# Editing a minibinder against a nucleotidyltransferase domain

A phenylalanine projects from a helix of the target, a polymerase beta nucleotidyltransferase domain-containing protein from Bacillales incertae sedis. A tyrosine and leucines share that helix, and aspartates lie nearby. Our binder is a 77-residue miniprotein facing this patch. Every structure and binding outcome here is computed, not measured.

Target sequence, possibly one domain of the protein: MVDLDKAIPMVIQVLNEQFSPYFIILFGSYAHGNRTPESDLDIAFLSEKESDLYVCFLTAQTLSEKIGVPVDLVDLQAASTVLRAQIMSTGKMIDVKDPLKKDKFHMYTYSQYARLNEERRPILERIAKEGKIFDR

Starting binder: MSKLSLKYLAAVANAASNSSDNANVADVRARVENPKDGDYDKFKGTDIDLLKKYLRYLIKHIDFDDDLKDFLEEVLQ

This is the structural model for those sequences.
Amino acid sequence: MVDLDKAIPMVIQVLNEQFSPYFIILFGSYAHGNRTPESDLDIAFLSEKESDLYVCFLTAQTLSEKIGVPVDLVDLQAASTVLRAQIMSTGKMIDVKDPLKKDKFHMYTYSQYARLNEERRPILERIAKEGKIFDR
Amino acid sequence: MSKLSLKYLAAVANAASNSSDNANVADVRARVENPKDGDYDKFKGTDIDLLKKYLRYLIKHIDFDDDLKDFLEEVLQ
């Protein structure tokens, strides 16, 4: 079982040195208190520029060695709209260097996710919403 | 079988990591067959096992369509 009091400072130090992120998020089972001994430590970050995915992967391997559990590292610049929305809505901030960049990214992600859901929703789900209006 | 060389796996990983949500199997295959100078440089010092781990990382974090995901998983065997 990993000690978060020791792990989180290590994550913050390594990510700050490697990526200079505006903010860092803990998400997944560790954020929701339902972790098991087999759980990955799920971390996301946002920096000014998209990082090379291989550099991100190698950084996660370095963190895994230091912490002693598998670390999964997500660059929010490279993440899908769905994954961004999931992380921003359910994750916990563990470091915030730039609160304005954080708020701006959250608003942007929310807007993109809302647009994506409107494009993906089947017509029947839209009619169900409008049918509630018609029932009145 | 003997096609799973370090160079081939690196080319697949490089092509997949540069793919957009719209990329298909043919796009990745074409990129693998036409490698550019320097495509290999970032993988110097990497072995086959580490590149396989990286490809699994890409599959987990990039939302590839099903056909492309199946192709990448076949590369991993």

In the starting complex, binder L50, K53, Y54 and Y57, all on helix 4, gather around that phenylalanine, target F57. Binder L58 and I62 meet target L53, while binder F43 and T46 reach from a loop to target Y54. At the edges, binder K42 pairs with target D52, binder K60 with target D40 and D72, and binder H61 with target D72.

Both chains have a Y54, so watch which is meant. Edits always refer to the binder, and each variant is compared with the parent, the best design so far.

## 1. F43Q, L50A, Y54F and L58F

As a variant of the parent, this is predicted to be a much weaker binder. It cannot be placed reliably on the target, so only the old contacts can guide us. Binder F43 lies against target Y54, and binder L50 against target F57. Binder Y54 touches target L53, Y54 and F57 and hydrogen-bonds to the backbone of target Y54. Shrinking a leucine and removing both a ring and a hydroxyl could each cost something, as could crowding target L53 from binder position 58.

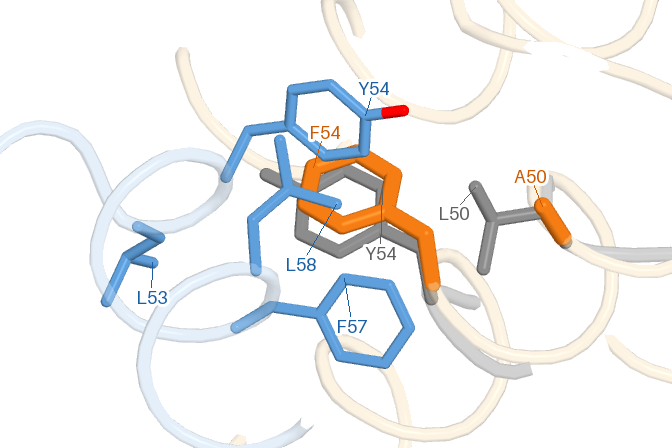
Y54F and L50A laid onto the parent's pose near target L53, Y54, F57 and L58, with old side chains gray, new ones orange and target residues blue. Only one of the repeated predictions is pictured each time, with dashes for its possible hydrogen bonds; the discussion ignores those that don't recur across predictions.

## 2. T46N, Y54L, Y57Q and L58A

The computed binding verdict is much worse, and no trustworthy complex emerges. In the parent, binder T46 hydrogen-bonds to target Y54, and binder Y57 both covers target F57 and bonds to the backbone of target L73. Replacing both tyrosines while trimming binder L58 plausibly strips away too much nonpolar surface.

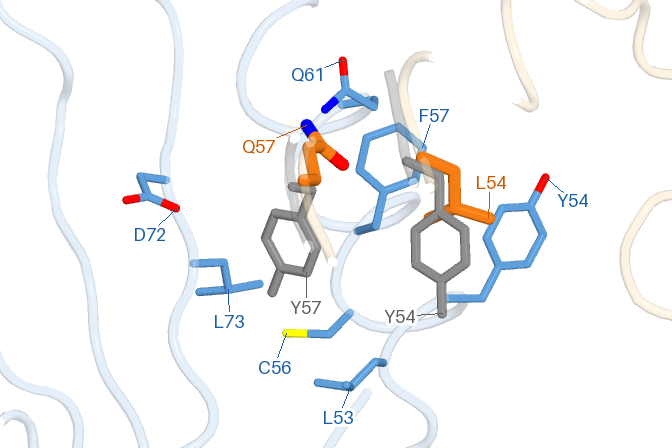
Y54L and Y57Q laid onto the parent's pose near target L53, Y54, F57 and L73.

## 3. F43W and Y54R

From what the model says, these edits likely diminish binding sharply. The binder's position becomes uncertain. Tryptophan enlarges the loop ring beside target Y54, and arginine brings a charge to the greasy patch of target L53, Y54 and F57. The charge seems the likelier problem, but the edits are not tested apart.

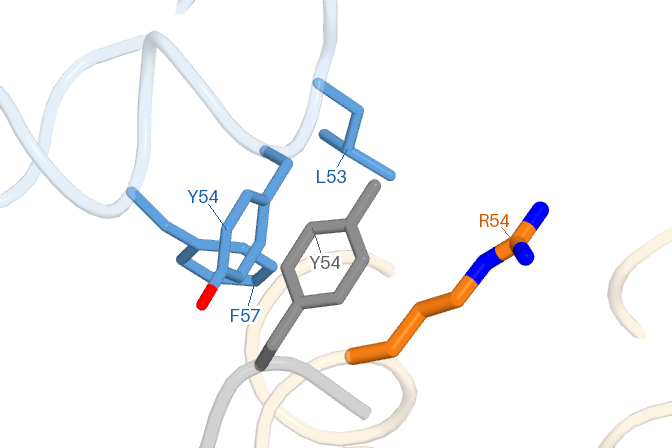
Y54R with target L53, Y54 and F57.

## 4. Y57W, L58V, H61F and I62D

This variant is predicted to bind far more weakly, again without a dependable pose. Tryptophan lacks the hydroxyl with which binder Y57 can reach the backbone of target L73. Phenylalanine cannot reproduce the hydrogen bond from binder H61 to target D72. The other edits put a shorter side chain and an acid where the parent contacts target L53. Any of these could contribute.

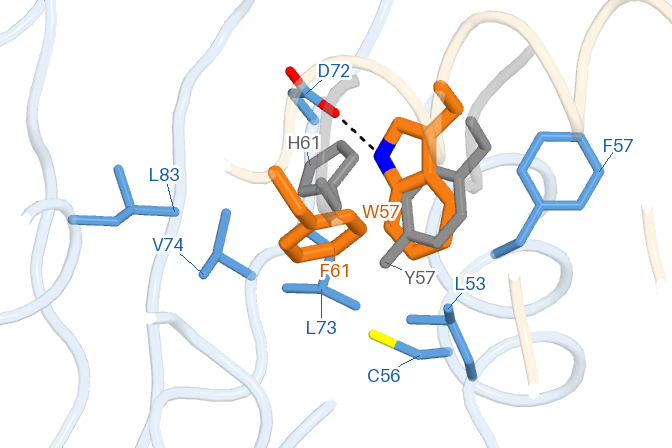
Y57W and H61F with target L53, F57, D72, L73 and V74.

## 5. K36D and F43Y

Here the predicted verdict is improved binding. Binder position 36 has no lasting target contact as either lysine or aspartate. In the loop, binder Y43 rests against target Y54 just as the phenylalanine did, keeping the ring while adding a hydroxyl. No new bond from these residues explains the gain, and neither edit can take the credit alone. Both carry forward into the new parent.

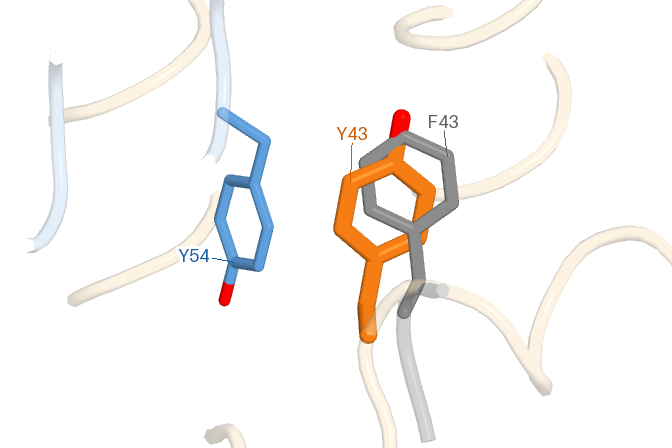
F43Y beside target Y54.

## 6. L50T, K53A, Y54F and D67E

The model suggests that this set diminishes binding. Binder T50 and A53 still touch target F57, though with smaller side chains, and position 67 stays out of the interface. Binder F54 keeps the tyrosine's nonpolar contacts but loses the hydrogen bond to the backbone of target Y54. That bond is a natural suspect, since phenylalanine is simply tyrosine without its hydroxyl.

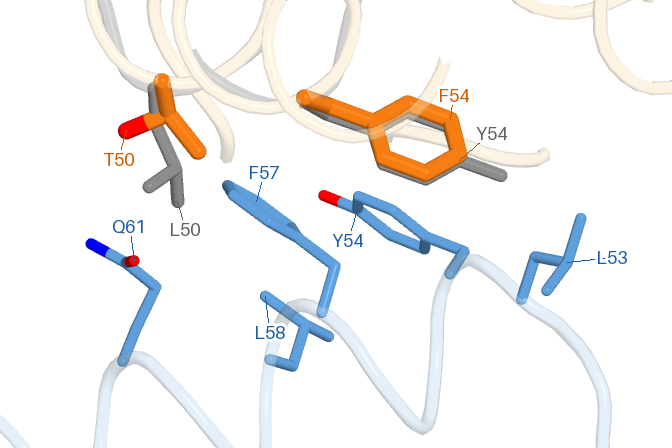
Y54F and L50T with target L53, Y54, F57, L58 and Q61.

## 7. A15V, A16V, S20G and T46A

Against the parent, this is predicted to be a stronger binder. Binder positions 15 and 16, in helix 1, and 20, in a loop, make no persistent target contact before or after. Binder T46 only grazes target Y54 in this parent, and alanine does the same. The contacts leave the gain unexplained, although an effect on the binder's own fold is possible. All four edits join the parent.

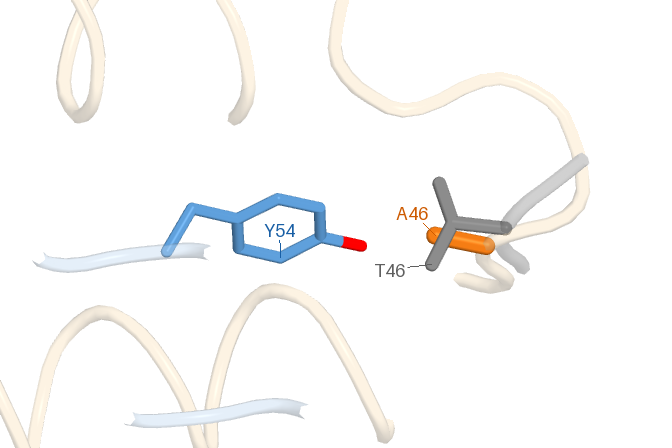
T46A beside target Y54.

## 8. K42H, Y43F, L50I and Y54M

Predicted binding worsens greatly, and the binder finds no well-defined placement. Histidine, mostly neutral, is a poor substitute for binder K42 in the salt bridge with target D52. Position 43 reverts to phenylalanine, and isoleucine changes the branching beside target F57. Methionine at binder position 54 is nonpolar but has neither ring nor hydroxyl, so greasiness alone may not suffice there.

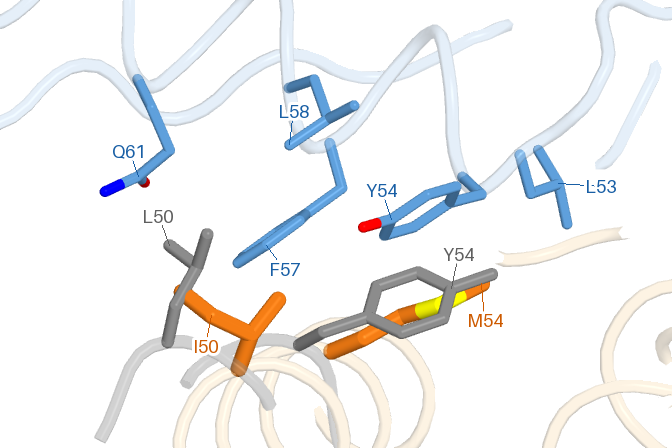
Y54M and L50I with target L53, Y54, F57, L58 and Q61.

## 9. K53R, Y54F, Y57F and K60R

According to the model, these edits likely weaken binding a great deal. The arginines preserve the lysines' contacts, binder R53 with target F57 and binder R60 with target D72. Both new phenylalanines stay against the target helix, and binder F57 adds contacts with target L53 and C56.

However, the tyrosines' hydrogen bonds to the backbone of target Y54 and L73 are gone. Binder H61 also switches its hydrogen bond from target D72 to the L73 backbone. Even conservative-looking edits can dismantle a polar network, which may be why the added packing does not compensate.

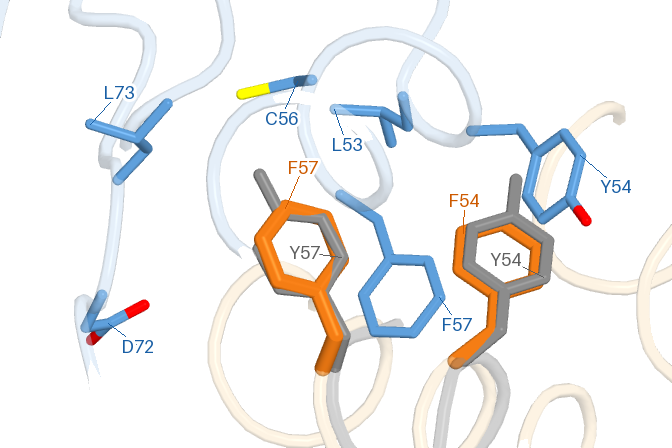
Y57F and Y54F with target L53, Y54, C56, F57, D72 and L73.

## 10. D49E, K53R, Y54F and I62L

This variant is expected to be a weaker binder. Binder position 49 remains out of contact, and binder L62 only brushes target L53 and A78. Binder R53 stays on target F57 and gains a hydrogen bond to target Q61, while binder F54 again lacks the backbone bond. Hydrogen bonds are apparently not interchangeable, and one enclosed by nonpolar contacts may be worth more than one from a flexible side chain.

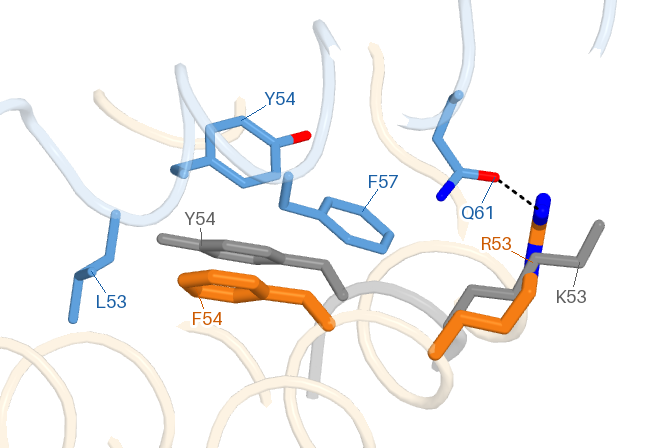
Y54F and K53R with target L53, Y54, F57 and Q61.

## 11. L50T and Y54F

The modelled verdict is worse binding. This pair repeats part of variant 6 on the newer parent, with the same contact changes: binder T50 still meets target F57, and binder F54 packs without its hydrogen bond. A loss therefore needs neither K53A nor D67E, though the smaller, more polar threonine may share the blame with the missing hydroxyl.

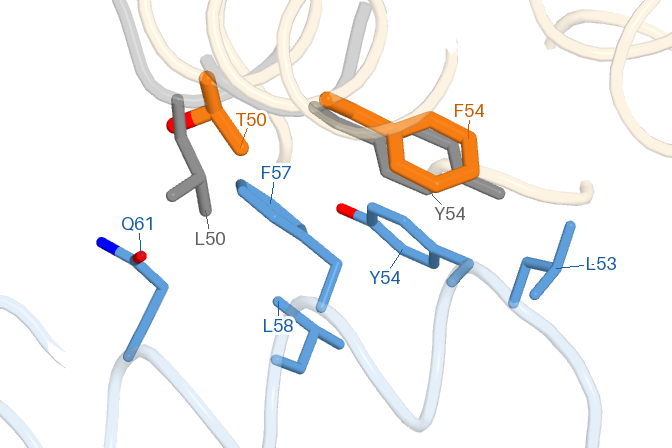
Y54F and L50T with target L53, Y54, F57, L58 and Q61.

## 12. K53N and Y54M

The prediction is that these edits greatly diminish binding. Binder N53 keeps contact with target F57. Binder M54 reaches target Y54 and F57 but loses both target L53 and the backbone hydrogen bond. A flexible chain seems unable to span the patch as the tyrosine ring does.

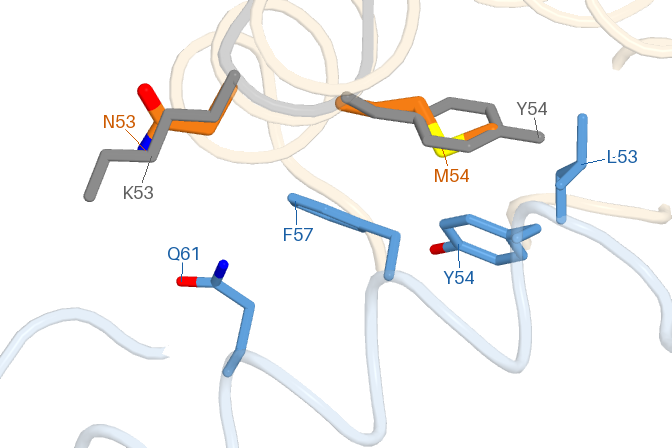
Y54M and K53N with target L53, Y54, F57 and Q61.

## 13. Y43R, A46I, Y54L and L58A

Relative to the parent, this is predicted to be a far weaker binder, with no credible docked structure. The edits remove both binder rings that touch target Y54, add bulk to the neighboring loop and shorten the leucine facing target L53. Y54L and L58A also occur together in variant 2, with a similar result.

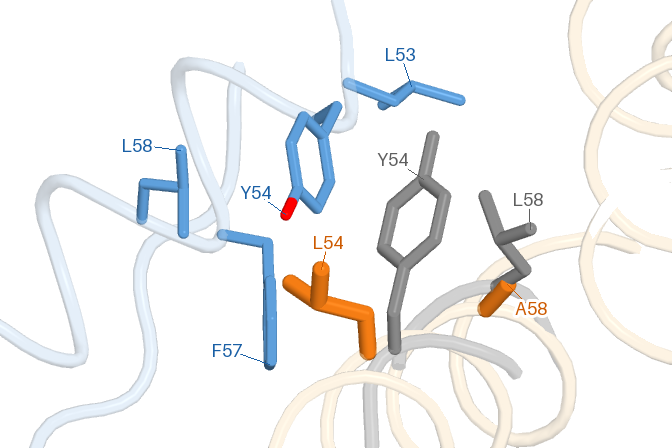
Y54L and L58A laid onto the parent's pose near target L53, Y54, F57 and L58.

## 14. K53G and I62L

Computed binding holds about steady. Without a side chain, binder G53 has only a glancing contact with target F57, and binder K60 no longer leans on target D72. Meanwhile, binder L62 settles against target L53 more fully than the isoleucine did, and binder L50 picks up target L58. Either the lysine at position 53 matters little or these gains offset its loss. The parent stays unchanged.

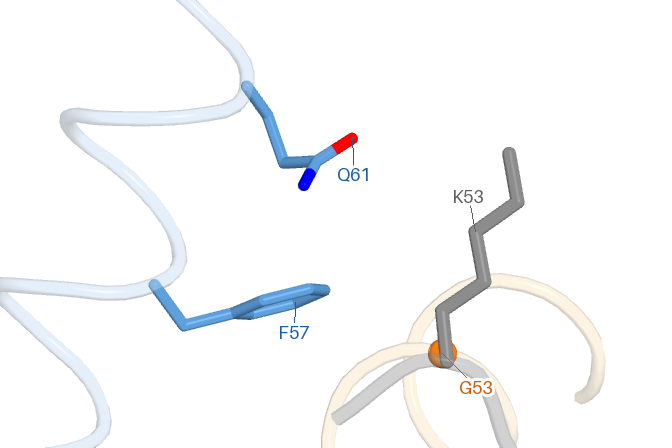
K53G with target F57 and Q61.

## 15. Y43I and K53M

By the model's account, this pair likely diminishes binding. Binder I43 still contacts target Y54, and binder M53 still contacts target F57, but the salt bridge between binder K42 and target D52 disappears. Trading a flat ring for a branched side chain may shift the loop that carries this lysine. An edit can cost a contact made by another residue.

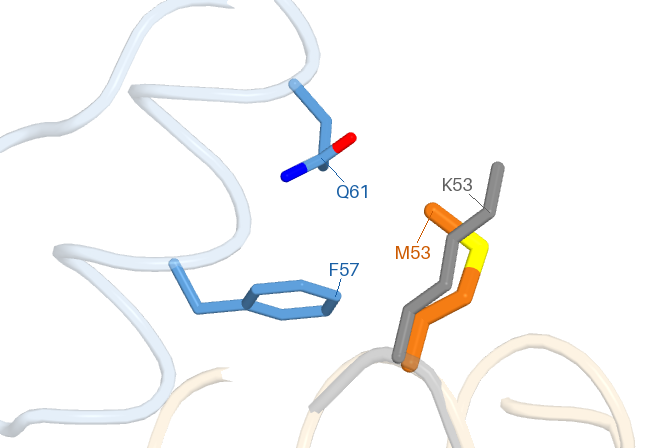
K53M with target F57 and Q61.

## 16. A46Q and Y54F

This is predicted to be a much weaker binder than the parent. Binder Q46, like the alanine, only skims target Y54, while binder F54 once more keeps its packing and loses the backbone bond. The drop is larger than in variant 11, so glutamine may add a penalty of its own, but the contacts do not show why.

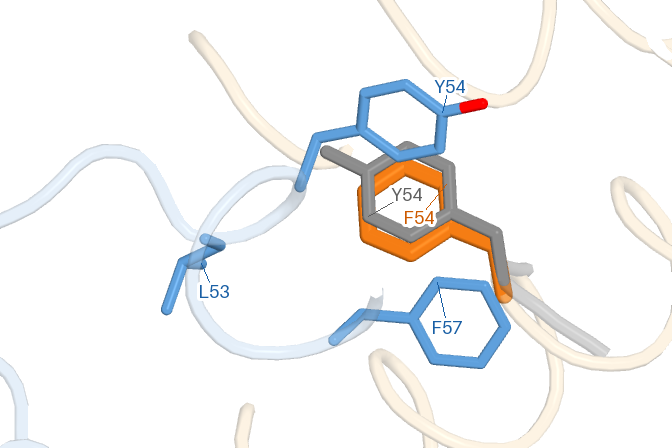
Y54F with target L53, Y54 and F57.

## 17. Y43V, Y54L, Y57M and L58K

The predicted verdict is much worse binding, and the pose is unresolved. The binder gives up its aromatic rings against target Y54 and F57, along with the hydroxyls that reach the target backbone. Lysine also puts a charge where binder L58 meets target L53. Together these changes probably leave little to hold the binder in place.

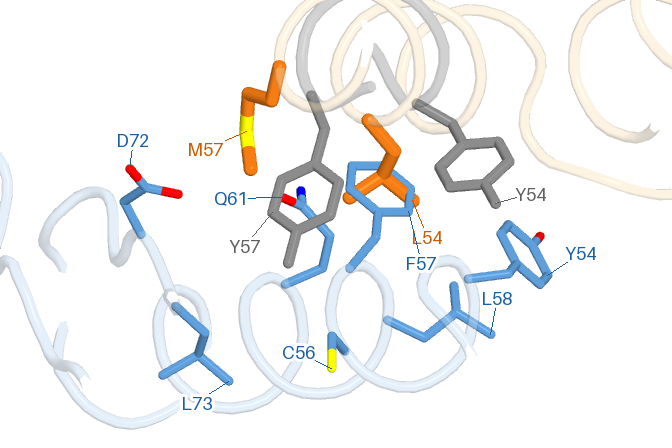
Y54L and Y57M laid onto the parent's pose near target Y54, F57, D72 and L73.

## The resulting design

The best design is variant 7, which carries A15V, A16V, S20G, K36D, F43Y and T46A. It is predicted to bind far better than the starting design, with a confidently modelled interface. Helix 4 is unchanged, and the contacts offer little explanation for the improvement.

Final binder: MSKLSLKYLAAVANVVSNSGDNANVADVRARVENPDDGDYDKYKGADIDLLKKYLRYLIKHIDFDDDLKDFLEEVLQ

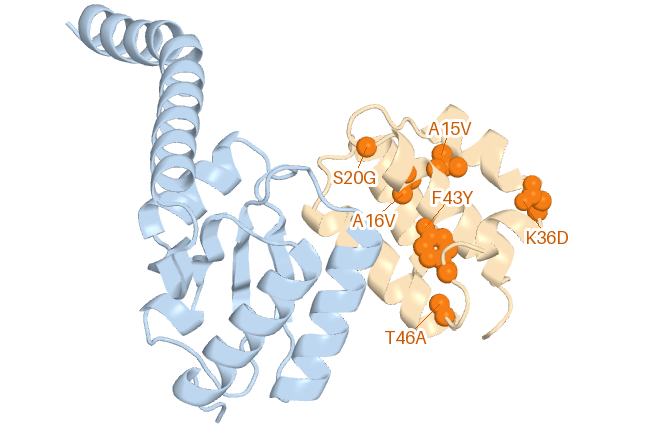
The final complex, with the target pale blue, the binder pale orange and side chains that differ from the start as orange spheres.

## What this target wants

The predictions favor tyrosine at binder position 54, where its ring spans target L53, Y54 and F57 and its hydroxyl reaches the target backbone. Every variant that replaces it fares worse, although each carries other edits too. They also favor tyrosine at binder position 57, covering target F57 and bonding to the backbone of target L73.

Around this core, the favored design has leucines at binder positions 50 and 58, facing target F57 and L53, and an aromatic ring at 43 against target Y54. Its polar rim pairs binder K42 with target D52, and binder K60 and H61 with target D72. Binder positions 53 and 62 appear more forgiving, and a small residue suffices at 46.

The predictions argue against removing the central tyrosines' hydroxyls, swapping interface rings for aliphatic chains, or bringing charge into the nonpolar patch.